The target is a Roadblock/LAMTOR2 domain-containing protein, or possibly one domain of it, from an unclassified Candidatus Bathyarchaeota archaeon.

Target sequence: MSISEQIADKLRALEARIPDVEAGLVVTPEGLTIASALPPDADEERIAAMCAAAHSTAERICRELGKGEAQMSLVRGEGGYILVTSAGPSAILMIMTRPEAKLGLLFLEMRRLAKEIEELVGRF

Starting binder sequence: MKYKILSEEEKNKVVKIFKDDENEDFKELFEDYEVVEVALFDPEDVEDPEDAFEYFEDKIAKDEFDDNSLIFVHEVEDGFIVIVAKKKQ

The two are predicted to dock like this:
């Protein structure tokens, strides 16, 4: 099983374990998809580019304000949350959730998953 | 609970970053929004990013908030950066 398939399985497992998680994506800092668990209609390439841009924007803000590296970033909108975090130097993890999602649980699960992804990607 | 609201000059640095984003869809999002507040939270006063988010909603920005507002929370080692953007009327 490829690294991409293993990561996609982890994304799907998270979605099954936490029903409020509706989508997941792992991309390179350049915006290329490594793995995804998105709805069938989703424009994966566009979402991947937006994920990388959102992470880059978070890092620029943190640097501009003298706060070092961005860790977890969250956007709350009417339709729910988007959470983005680094999964090592070569990967970015994003999930999308319903508004009812429990943020404390999401932060814990995101940190755990990001570490697992970093370990998988860093084997090479 | 202690936090620091950033000066207009500091807020404008953040606004400039949002407007200069290379991704067209991300940049288009902020054409309809105005950043109204940028605040820094100390982790000694706020242990969990969710608490900072809820605190900000309830205490700092709710006079002008509605369901169309966006709230960004960026966790850093020394706390949280919270950015509130209100949809333009």
């Amino acid at each position: 099983m490829s690294i991409s398939e293993q990561i996609a399985d982890k994304l799907r497992a998270l979605e099954a374990r936490i029903p409020d998680v509706e989508a997941g994506l792992v991309v390179t800092p350049e915006g290329l998809t490594i793995a995804s668990a998105l709805p069938p209609d989703a424009d994966e390439e566009r979402i991947a580019a937006m994920c990388a841009a959102a992470h880059s924007t978070a890092e620029r803000i943190c640097r501009e304000l003298g706060k070092g590296e961005a860790q977890m970033s969250l956007v709350r909108g009417e339709g729910g949350y988007i959470l983005v975090t680094s999964a090592g130097p070569s990967a970015i993890l994003m999930i999308m959730t319903r508004p009812e999602a429990k943020l404390g649980l999401l932060f814990l699960e995101m940190r755990r998953l990001a570490k697992e992804i970093e370990e998988l990607v860093g084997r090479f | 609970m202690k936090y620091k609201i950033l000066s207009e000059e500091e807020k404008n640095k953040v606004v400039k970053i949002f407007k200069d984003d290379e991704n067209e869809d991300f940049k288009e999002l902020f054409e309809d929004y105005e950043v109204v507040e940028v605040a820094l939270f100390d982790p000694e006063d706020v242990e969990d990013p969710e608490d900072a988010f809820e605190y900000f909603e309830d205490k700092i920005a709710k006079d002008e908030f509605d369901d169309n507002s966006l709230i960004f929370v960026h966790e850093v080692e020394d706390g949280f950066i919270v950015i509130v953007a209100k949809k333009k009327q």

All structures and binding outcomes described here come from computation, and none is a measurement.

With Val14Gln/Leu70Ile, the binder is predicted to bind far less avidly than the starting design. No reliable complex emerges. Binder Val14, in the first helix, originally rests against target Ile61 and Leu65, while binder Leu70, in the second strand, only grazes the target. A polar glutamine on that hydrophobic patch is the likelier cause, although the two changes are not separated. The starting design remains the current lead.

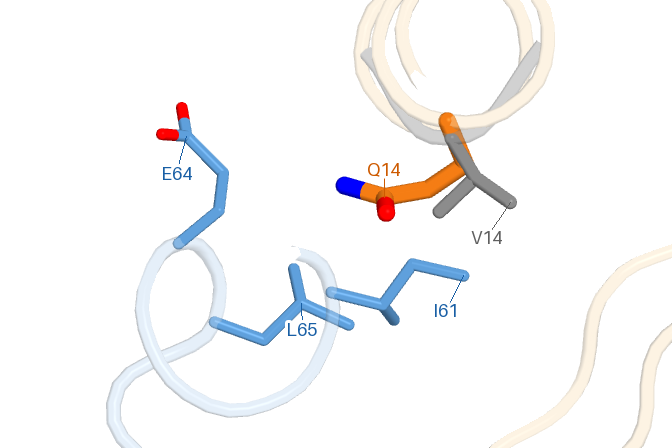
Val14Gln beside target Ile61, Glu64 and Leu65, with the old side chain gray, the new one orange and target residues blue. In every panel, a dashed line is a polar contact in that particular model; only those that persist from model to model count as bonds in the text.

Variant His74Phe shows a predicted loss in affinity. Binder His74, in the second strand, lies against target Ala58 and hydrogen-bonds to target Ser73. Phenylalanine keeps the Ala58 contact and reaches target Ile61, but its ring cannot form the hydrogen bond. Binder Phe53 also loses contact with target Leu74 and Tyr81. Extra hydrophobic surface apparently does not make up for these losses.

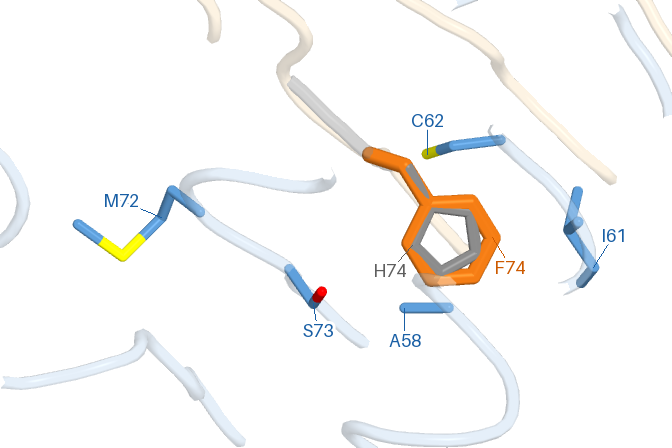
His74Phe with target Ala58, Ile61, Cys62, Met72 and Ser73.

The Asp20Gly variant is predicted to lose affinity. Binder Asp20 only brushes target Arg60, and glycine makes no lasting contact. Elsewhere, binder Asn23 loses its hydrogen bond to the backbone of target Ala49, and binder Val73 its packing on target Leu74. The effect may be indirect, since glycine tends to loosen a helix, here the binder's first.

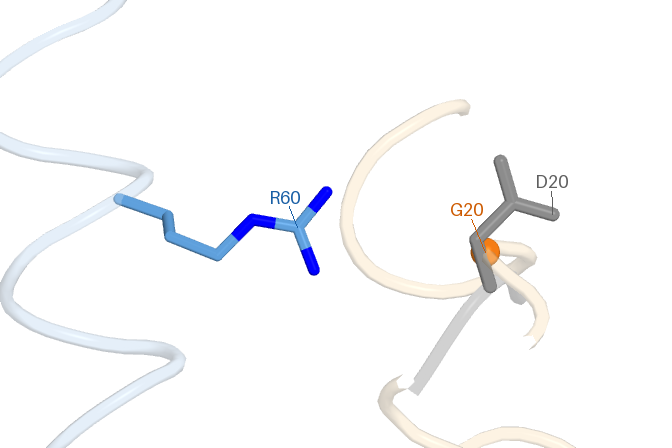
Asp20Gly near target Arg60.

With Val14Tyr/Phe26His/Glu77Asn, the binder is expected to bind much less avidly, and no dependable binding mode is found. In the current lead, binder Val14 covers target Ile61 and Leu65, binder Phe26 lies on target Ala54 and Thr57, and binder Glu77 hardly reaches target Gln71. Tyrosine may be too bulky for the first site and histidine too polar for the second, but the candidate cannot distinguish these possibilities.

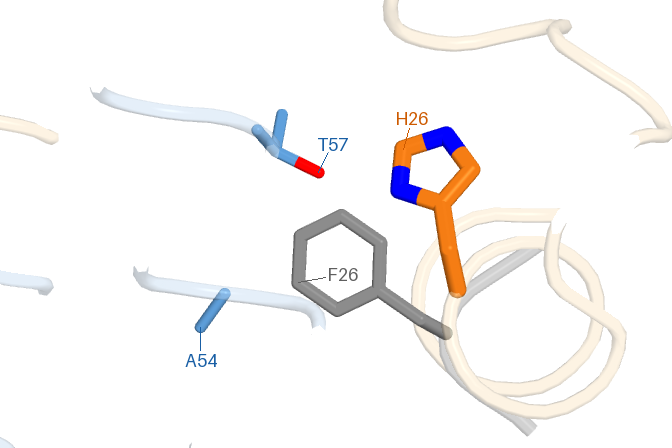
Phe26His with target Ala54 and Thr57, the variant superimposed on the earlier design's pose.

Variant Leu6Ala/Asp67Glu/Leu70Phe gives a computed loss in affinity. Binder Glu67 now packs against target Glu78, and binder Phe70 against target Val75 and Gly77. However, shortening binder Leu6 removes its contact with target Leu65, which binder Val14 also loses. Poorer coverage of this leucine may outweigh the additions, even though binder Glu10 moves against it.

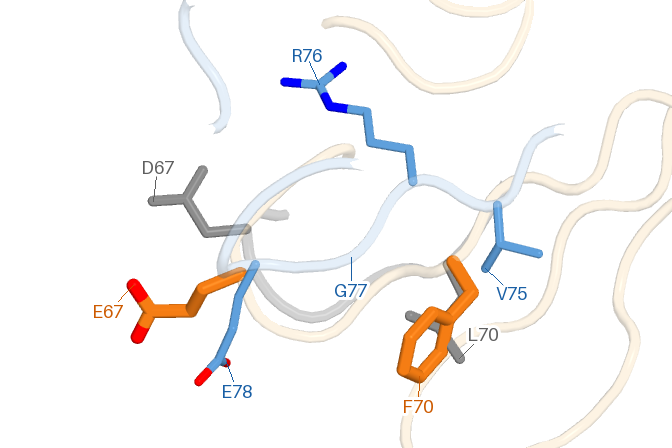
Leu70Phe and Asp67Glu with target Val75, Arg76, Gly77 and Glu78.

The Lys13Glu/Asp25Gly/Pro49Tyr variant suffers a large predicted loss of affinity. Binder residue 13 still touches target Glu64, but now presents a like charge. Glycine at binder position 25, in the second helix, removes the salt bridge to target Arg46. Tyrosine at binder position 49 does not maintain proline's contact with target Phe107. Any of these could contribute, and the starting design is still the current lead.

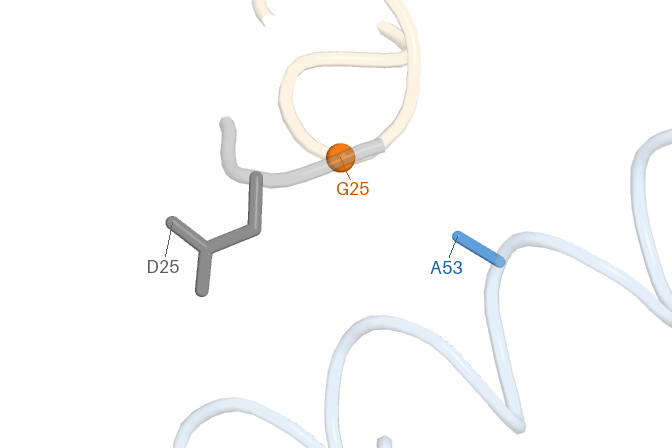
Asp25Gly near target Ala53, with the old binder superimposed on the new pose.

With Pro49Ile, the binder is predicted to bind about as before. Isoleucine, in the third helix, packs against target Phe107 as proline does, suggesting that either nonpolar side chain serves. Binder Asp67 and Ser69 gain backbone hydrogen bonds to target Arg76 without evident benefit, and the change is not adopted.

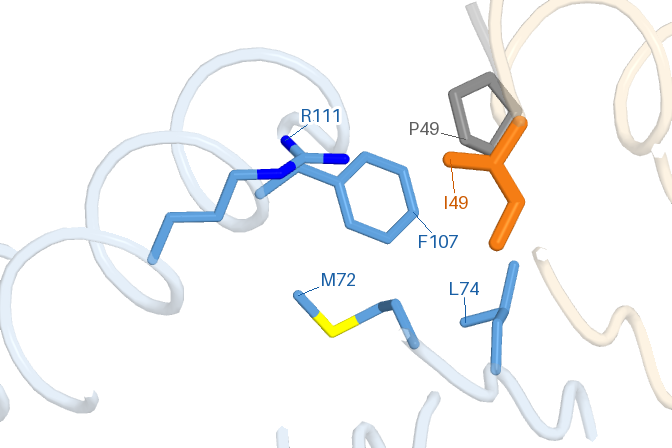
Pro49Ile with target Met72, Leu74, Phe107 and Arg111.

Variant Glu10Phe/Glu57Gln/Glu75Tyr shows a modelled loss in affinity. Binder Phe10 gains a contact with target Leu65, while binder Val14 loses its own. Binder Gln57 gives up the salt bridge to target Arg76, and binder Tyr75 the one to target Arg111. The tyrosine keeps the backbone pairing with target Gln71 and Met72 and reaches target Phe107. Trading charge pairs for aromatic packing seems unfavorable here.

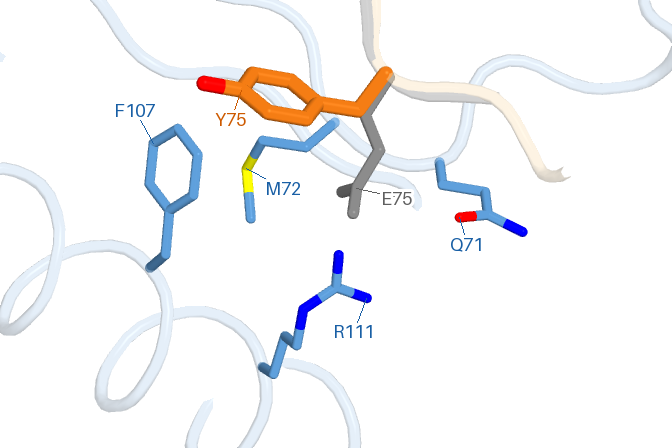
Glu75Tyr with target Gln71, Met72, Phe107 and Arg111.

The Val76Gly variant is predicted to gain affinity. Binder Val76, in the second strand, packs against target Cys62 and Lys67, whereas glycine makes only glancing contacts there. The gains lie in and just after the binder's first strand: Leu40 packs on target Leu65, and target Lys67 forms a hydrogen bond with the backbone of binder Phe41 and a salt bridge with binder Asp42. Removing the branched side chain probably lets the target loop bearing Lys67 settle closer. This candidate becomes the current lead.

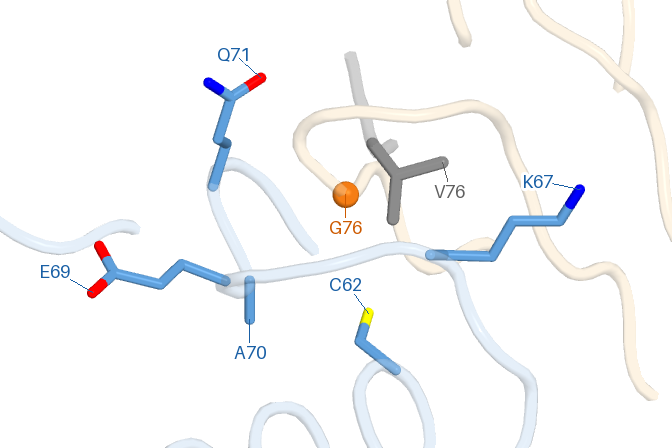
Val76Gly with target Cys62, Lys67, Glu69, Ala70 and Gln71.

With Pro49Ile/Phe53Tyr/Leu70Ile, the binder is expected to bind more avidly than the current lead. Binder Tyr53 keeps the ring's packing against target Leu74, Arg76, Tyr81 and Leu103, and adds a hydrogen bond to that Tyr81. Binder Ile49 touches target Met72 and Ser73 as well as Phe107, while binder Ile70 remains peripheral. Some contacts of binder Asn23 and Asp25 are lost. The new hydroxyl is a plausible contributor, since Pro49Ile alone is neutral in the starting design, but its effect is not isolated. All three changes join Val76Gly in the current lead.

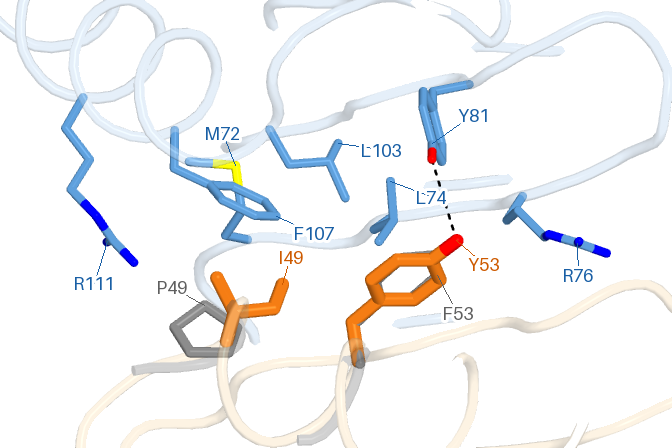
Phe53Tyr and Pro49Ile with target Met72, Leu74, Arg76, Tyr81, Leu103, Phe107 and Arg111.

Variant Ile71Lys/Phe72Asp/Ile83Met shows a severe predicted loss in affinity. The binder has no reliable placement on the target. In the current lead, binder Ile71 pairs with the backbone of target Arg76, binder Phe72 packs on target Val75, and binder Ile83 on target Ile61. Putting charges into this hydrophobic strand may disrupt the pairing or the binder's own fold, and the methionine's part is unresolved.

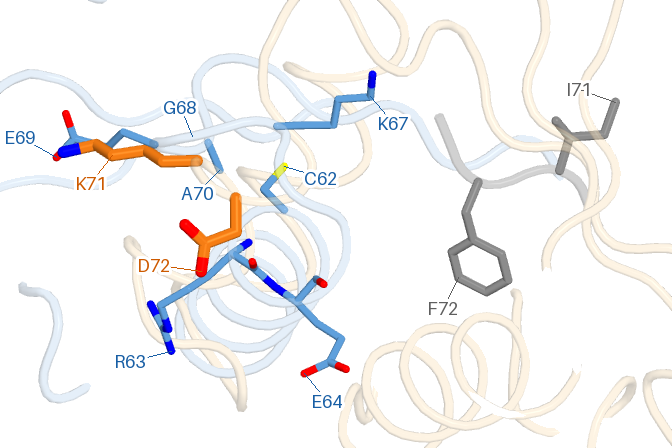
Ile71Lys and Phe72Asp, with the variant superimposed on the earlier design's pose and target Cys62, Arg63, Glu64 and Lys67 to Ala70 drawn.

The Ile60Leu/Glu77Lys variant roughly keeps its predicted affinity. Binder residue 60 goes from a marginal contact with target Arg76 to no steady one. Binder Lys77 removes a like-charge approach to target Glu69, but also loses glutamate's packing and side-chain hydrogen bond there. Its backbone bonds to target Lys67 and Glu69 persist. Neither change is retained.

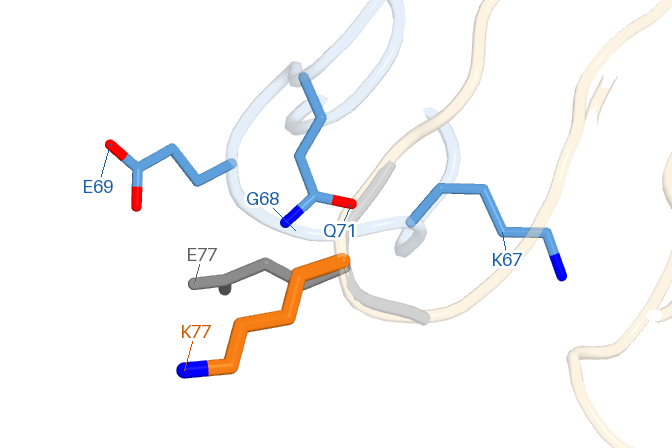
Glu77Lys with target Lys67, Gly68, Glu69 and Gln71.

With Phe18Tyr/Glu75Tyr/Asp78Glu, the binder is predicted to bind less avidly. Binder Tyr18 still packs on target Thr57 and Ile61, and binder Glu78 keeps aspartate's contacts with target Lys67. Binder Tyr75 again gives up the salt bridge to target Arg111, and binder Ser69 and Ile71 lose contacts with target Arg76. Glu75Tyr is common to this candidate and an earlier unfavorable one, which implicates the salt bridge without proving its role.

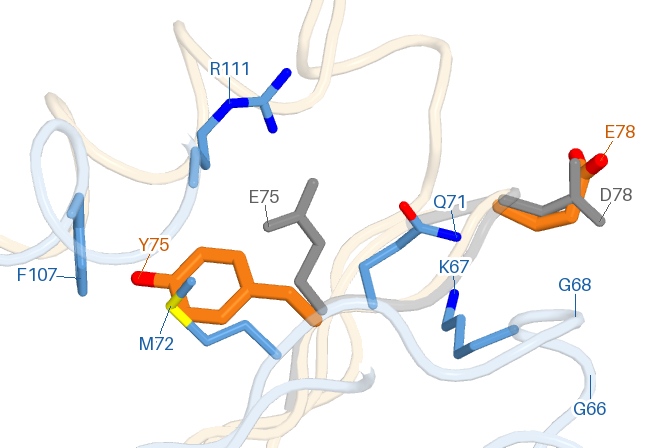
Glu75Tyr and Asp78Glu with target Gly66 to Gly68, Gln71, Met72, Phe107 and Arg111.

Variant Glu77Lys, on its own, shows essentially no change in computed affinity. The backbone hydrogen bonds to target Lys67 and Glu69 survive the charge reversal, and lysine forms no salt bridge with that Glu69. This binder loop position appears to act mainly through its backbone. The current lead keeps glutamate.

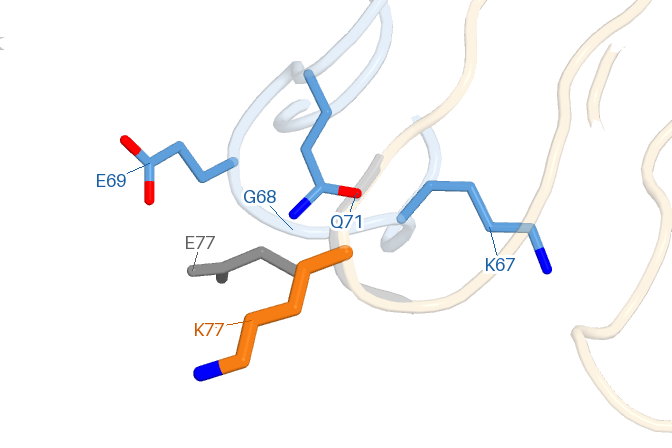
Glu77Lys with target Lys67, Gly68, Glu69 and Gln71.

The Ile71Val/Gly79Arg variant is predicted to lose much of its affinity. Binder Val71 keeps the backbone pairing with target Arg76 but no longer packs against it. Binder Arg79, in the third strand, brings bulk and a like charge up to target Lys67. The contacts that binder Leu40, Phe41 and Asp42 gain with Val76Gly all disappear. Crowding and repulsion at target Lys67 are a likely explanation, though the valine may contribute.

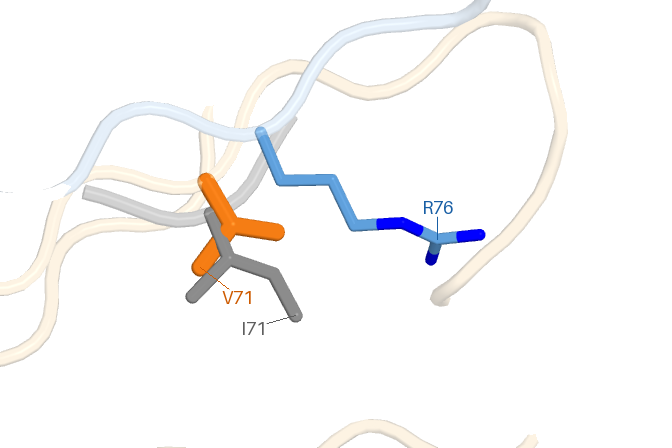
Ile71Val with target Arg76.

With Glu54Leu/Asp67Lys, the binder is expected to bind more avidly. Binder position 54, in the third helix, has no steady target contact before or after. Binder loop residue 67 loses its backbone hydrogen bond to target Arg76 and now only skims it. The contacts do not explain the gain, which might instead reflect the binder's own stability or its less negative charge. Both changes enter the current lead.

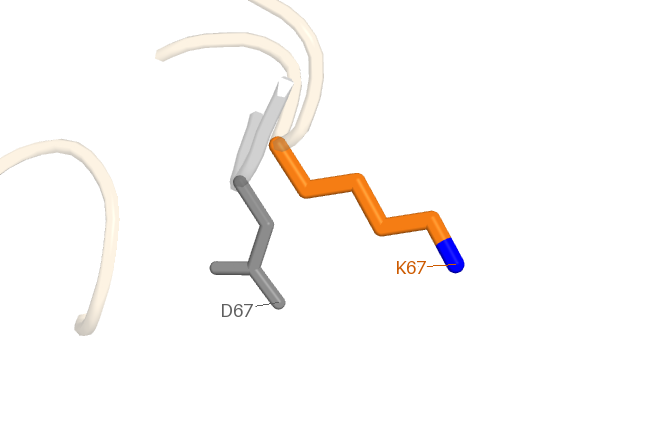
Asp67Lys, with no target residue close enough to be drawn.

Variant Glu10Gln/Glu77Lys shows no appreciable change in predicted affinity. Binder residue 10 makes no lasting target contact in either form, and binder Lys77 again preserves the backbone bonds to target Lys67 and Glu69. Making the binder less negative is thus apparently not sufficient for a gain, and the current lead stands.

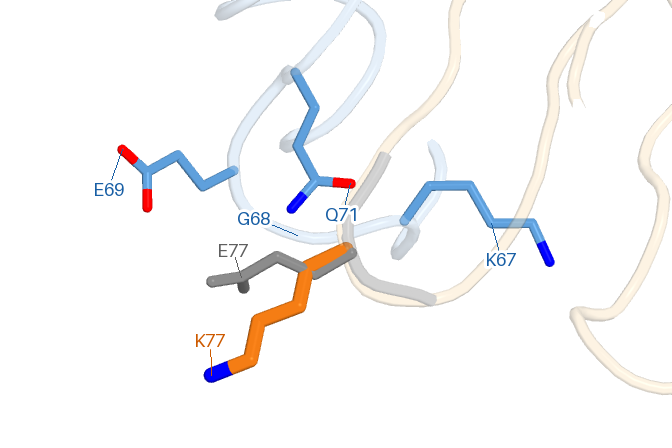
Glu77Lys with target Lys67, Gly68, Glu69 and Gln71.

The Leu6Met/Asn23Arg/His74Gln variant loses affinity in the prediction. Binder Met6 keeps the contact with target Leu65. Binder Arg23 still touches target Ala53, and adds packing on target Ala52 and a hydrogen bond to the backbone of target Pro29. Binder Gln74 retains the hydrogen bond to target Ser73 and adds one to the backbone of target Met72, but trades target Ile61 for Cys62. These contacts do not account for the loss, although ordering more flexible side chains may carry a cost. The changes are not adopted.

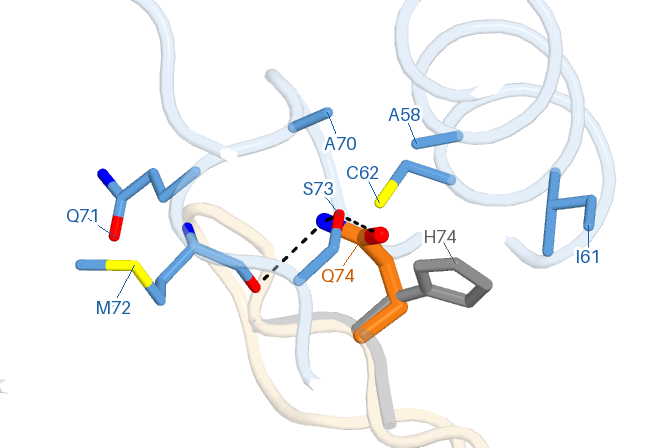
His74Gln with target Ala58, Ile61, Cys62 and Ala70 to Ser73.

The best design overall carries Pro49Ile/Phe53Tyr/Glu54Leu/Asp67Lys/Leu70Ile/Val76Gly. It is predicted to bind far better than the starting design, with a confidently modelled interface.

Final binder sequence: MKYKILSEEEKNKVVKIFKDDENEDFKELFEDYEVVEVALFDPEDVEDIEDAYLYFEDKIAKDEFDKNSIIFVHEGEDGFIVIVAKKKQ

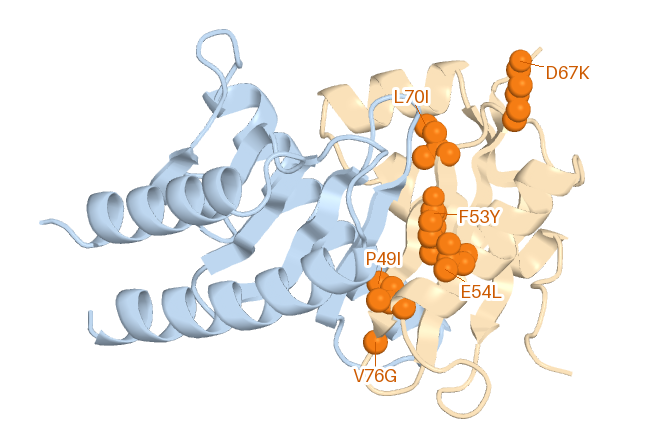
The whole final complex, with the target pale blue, the binder pale orange and side chains that differ from the start as orange spheres.

The predictions favor a binder that pairs a strand with target Gln71 to Arg76 and covers the neighboring helix from target Ala53 to Leu65. Binder residues 71, 73 and 75 supply the backbone pairing, with hydrophobic side chains at 71 to 73 and a glutamate at 75 to meet target Arg111. Histidine at binder position 74 combines ring packing with a hydrogen bond to target Ser73, and is preferred to phenylalanine. On the helix, nonpolar binder Leu6, Val14, Ile17, Phe18, Leu40, Ile81 and Ile83 cover target Ile61 and Leu65, while binder Phe26 lies over target Ala54 and Thr57 and binder Asp25 pairs with target Arg46.

Around target Lys67, the predictions favor room and complementary charge: glycine at binder positions 76 and 79, aspartate at 42, and backbone hydrogen bonds from 77 and 78, with either charge tolerated at 77. In the binder's third helix, they favor proline or isoleucine at 49 against target Phe107, and an aromatic ring at 53, possibly best as tyrosine, against target Leu74, Tyr81 and Leu103.

The clearest changes to avoid, each tested alone, are glycine at binder position 20 and phenylalanine at 74. Candidates with several changes also argue against polar or bulky residues at binder position 14, charges at 71 and 72, loss of the acids at 25 and 75, and like charges beside target Glu64 or Lys67. Added contacts alone do not reliably improve predicted binding to this target.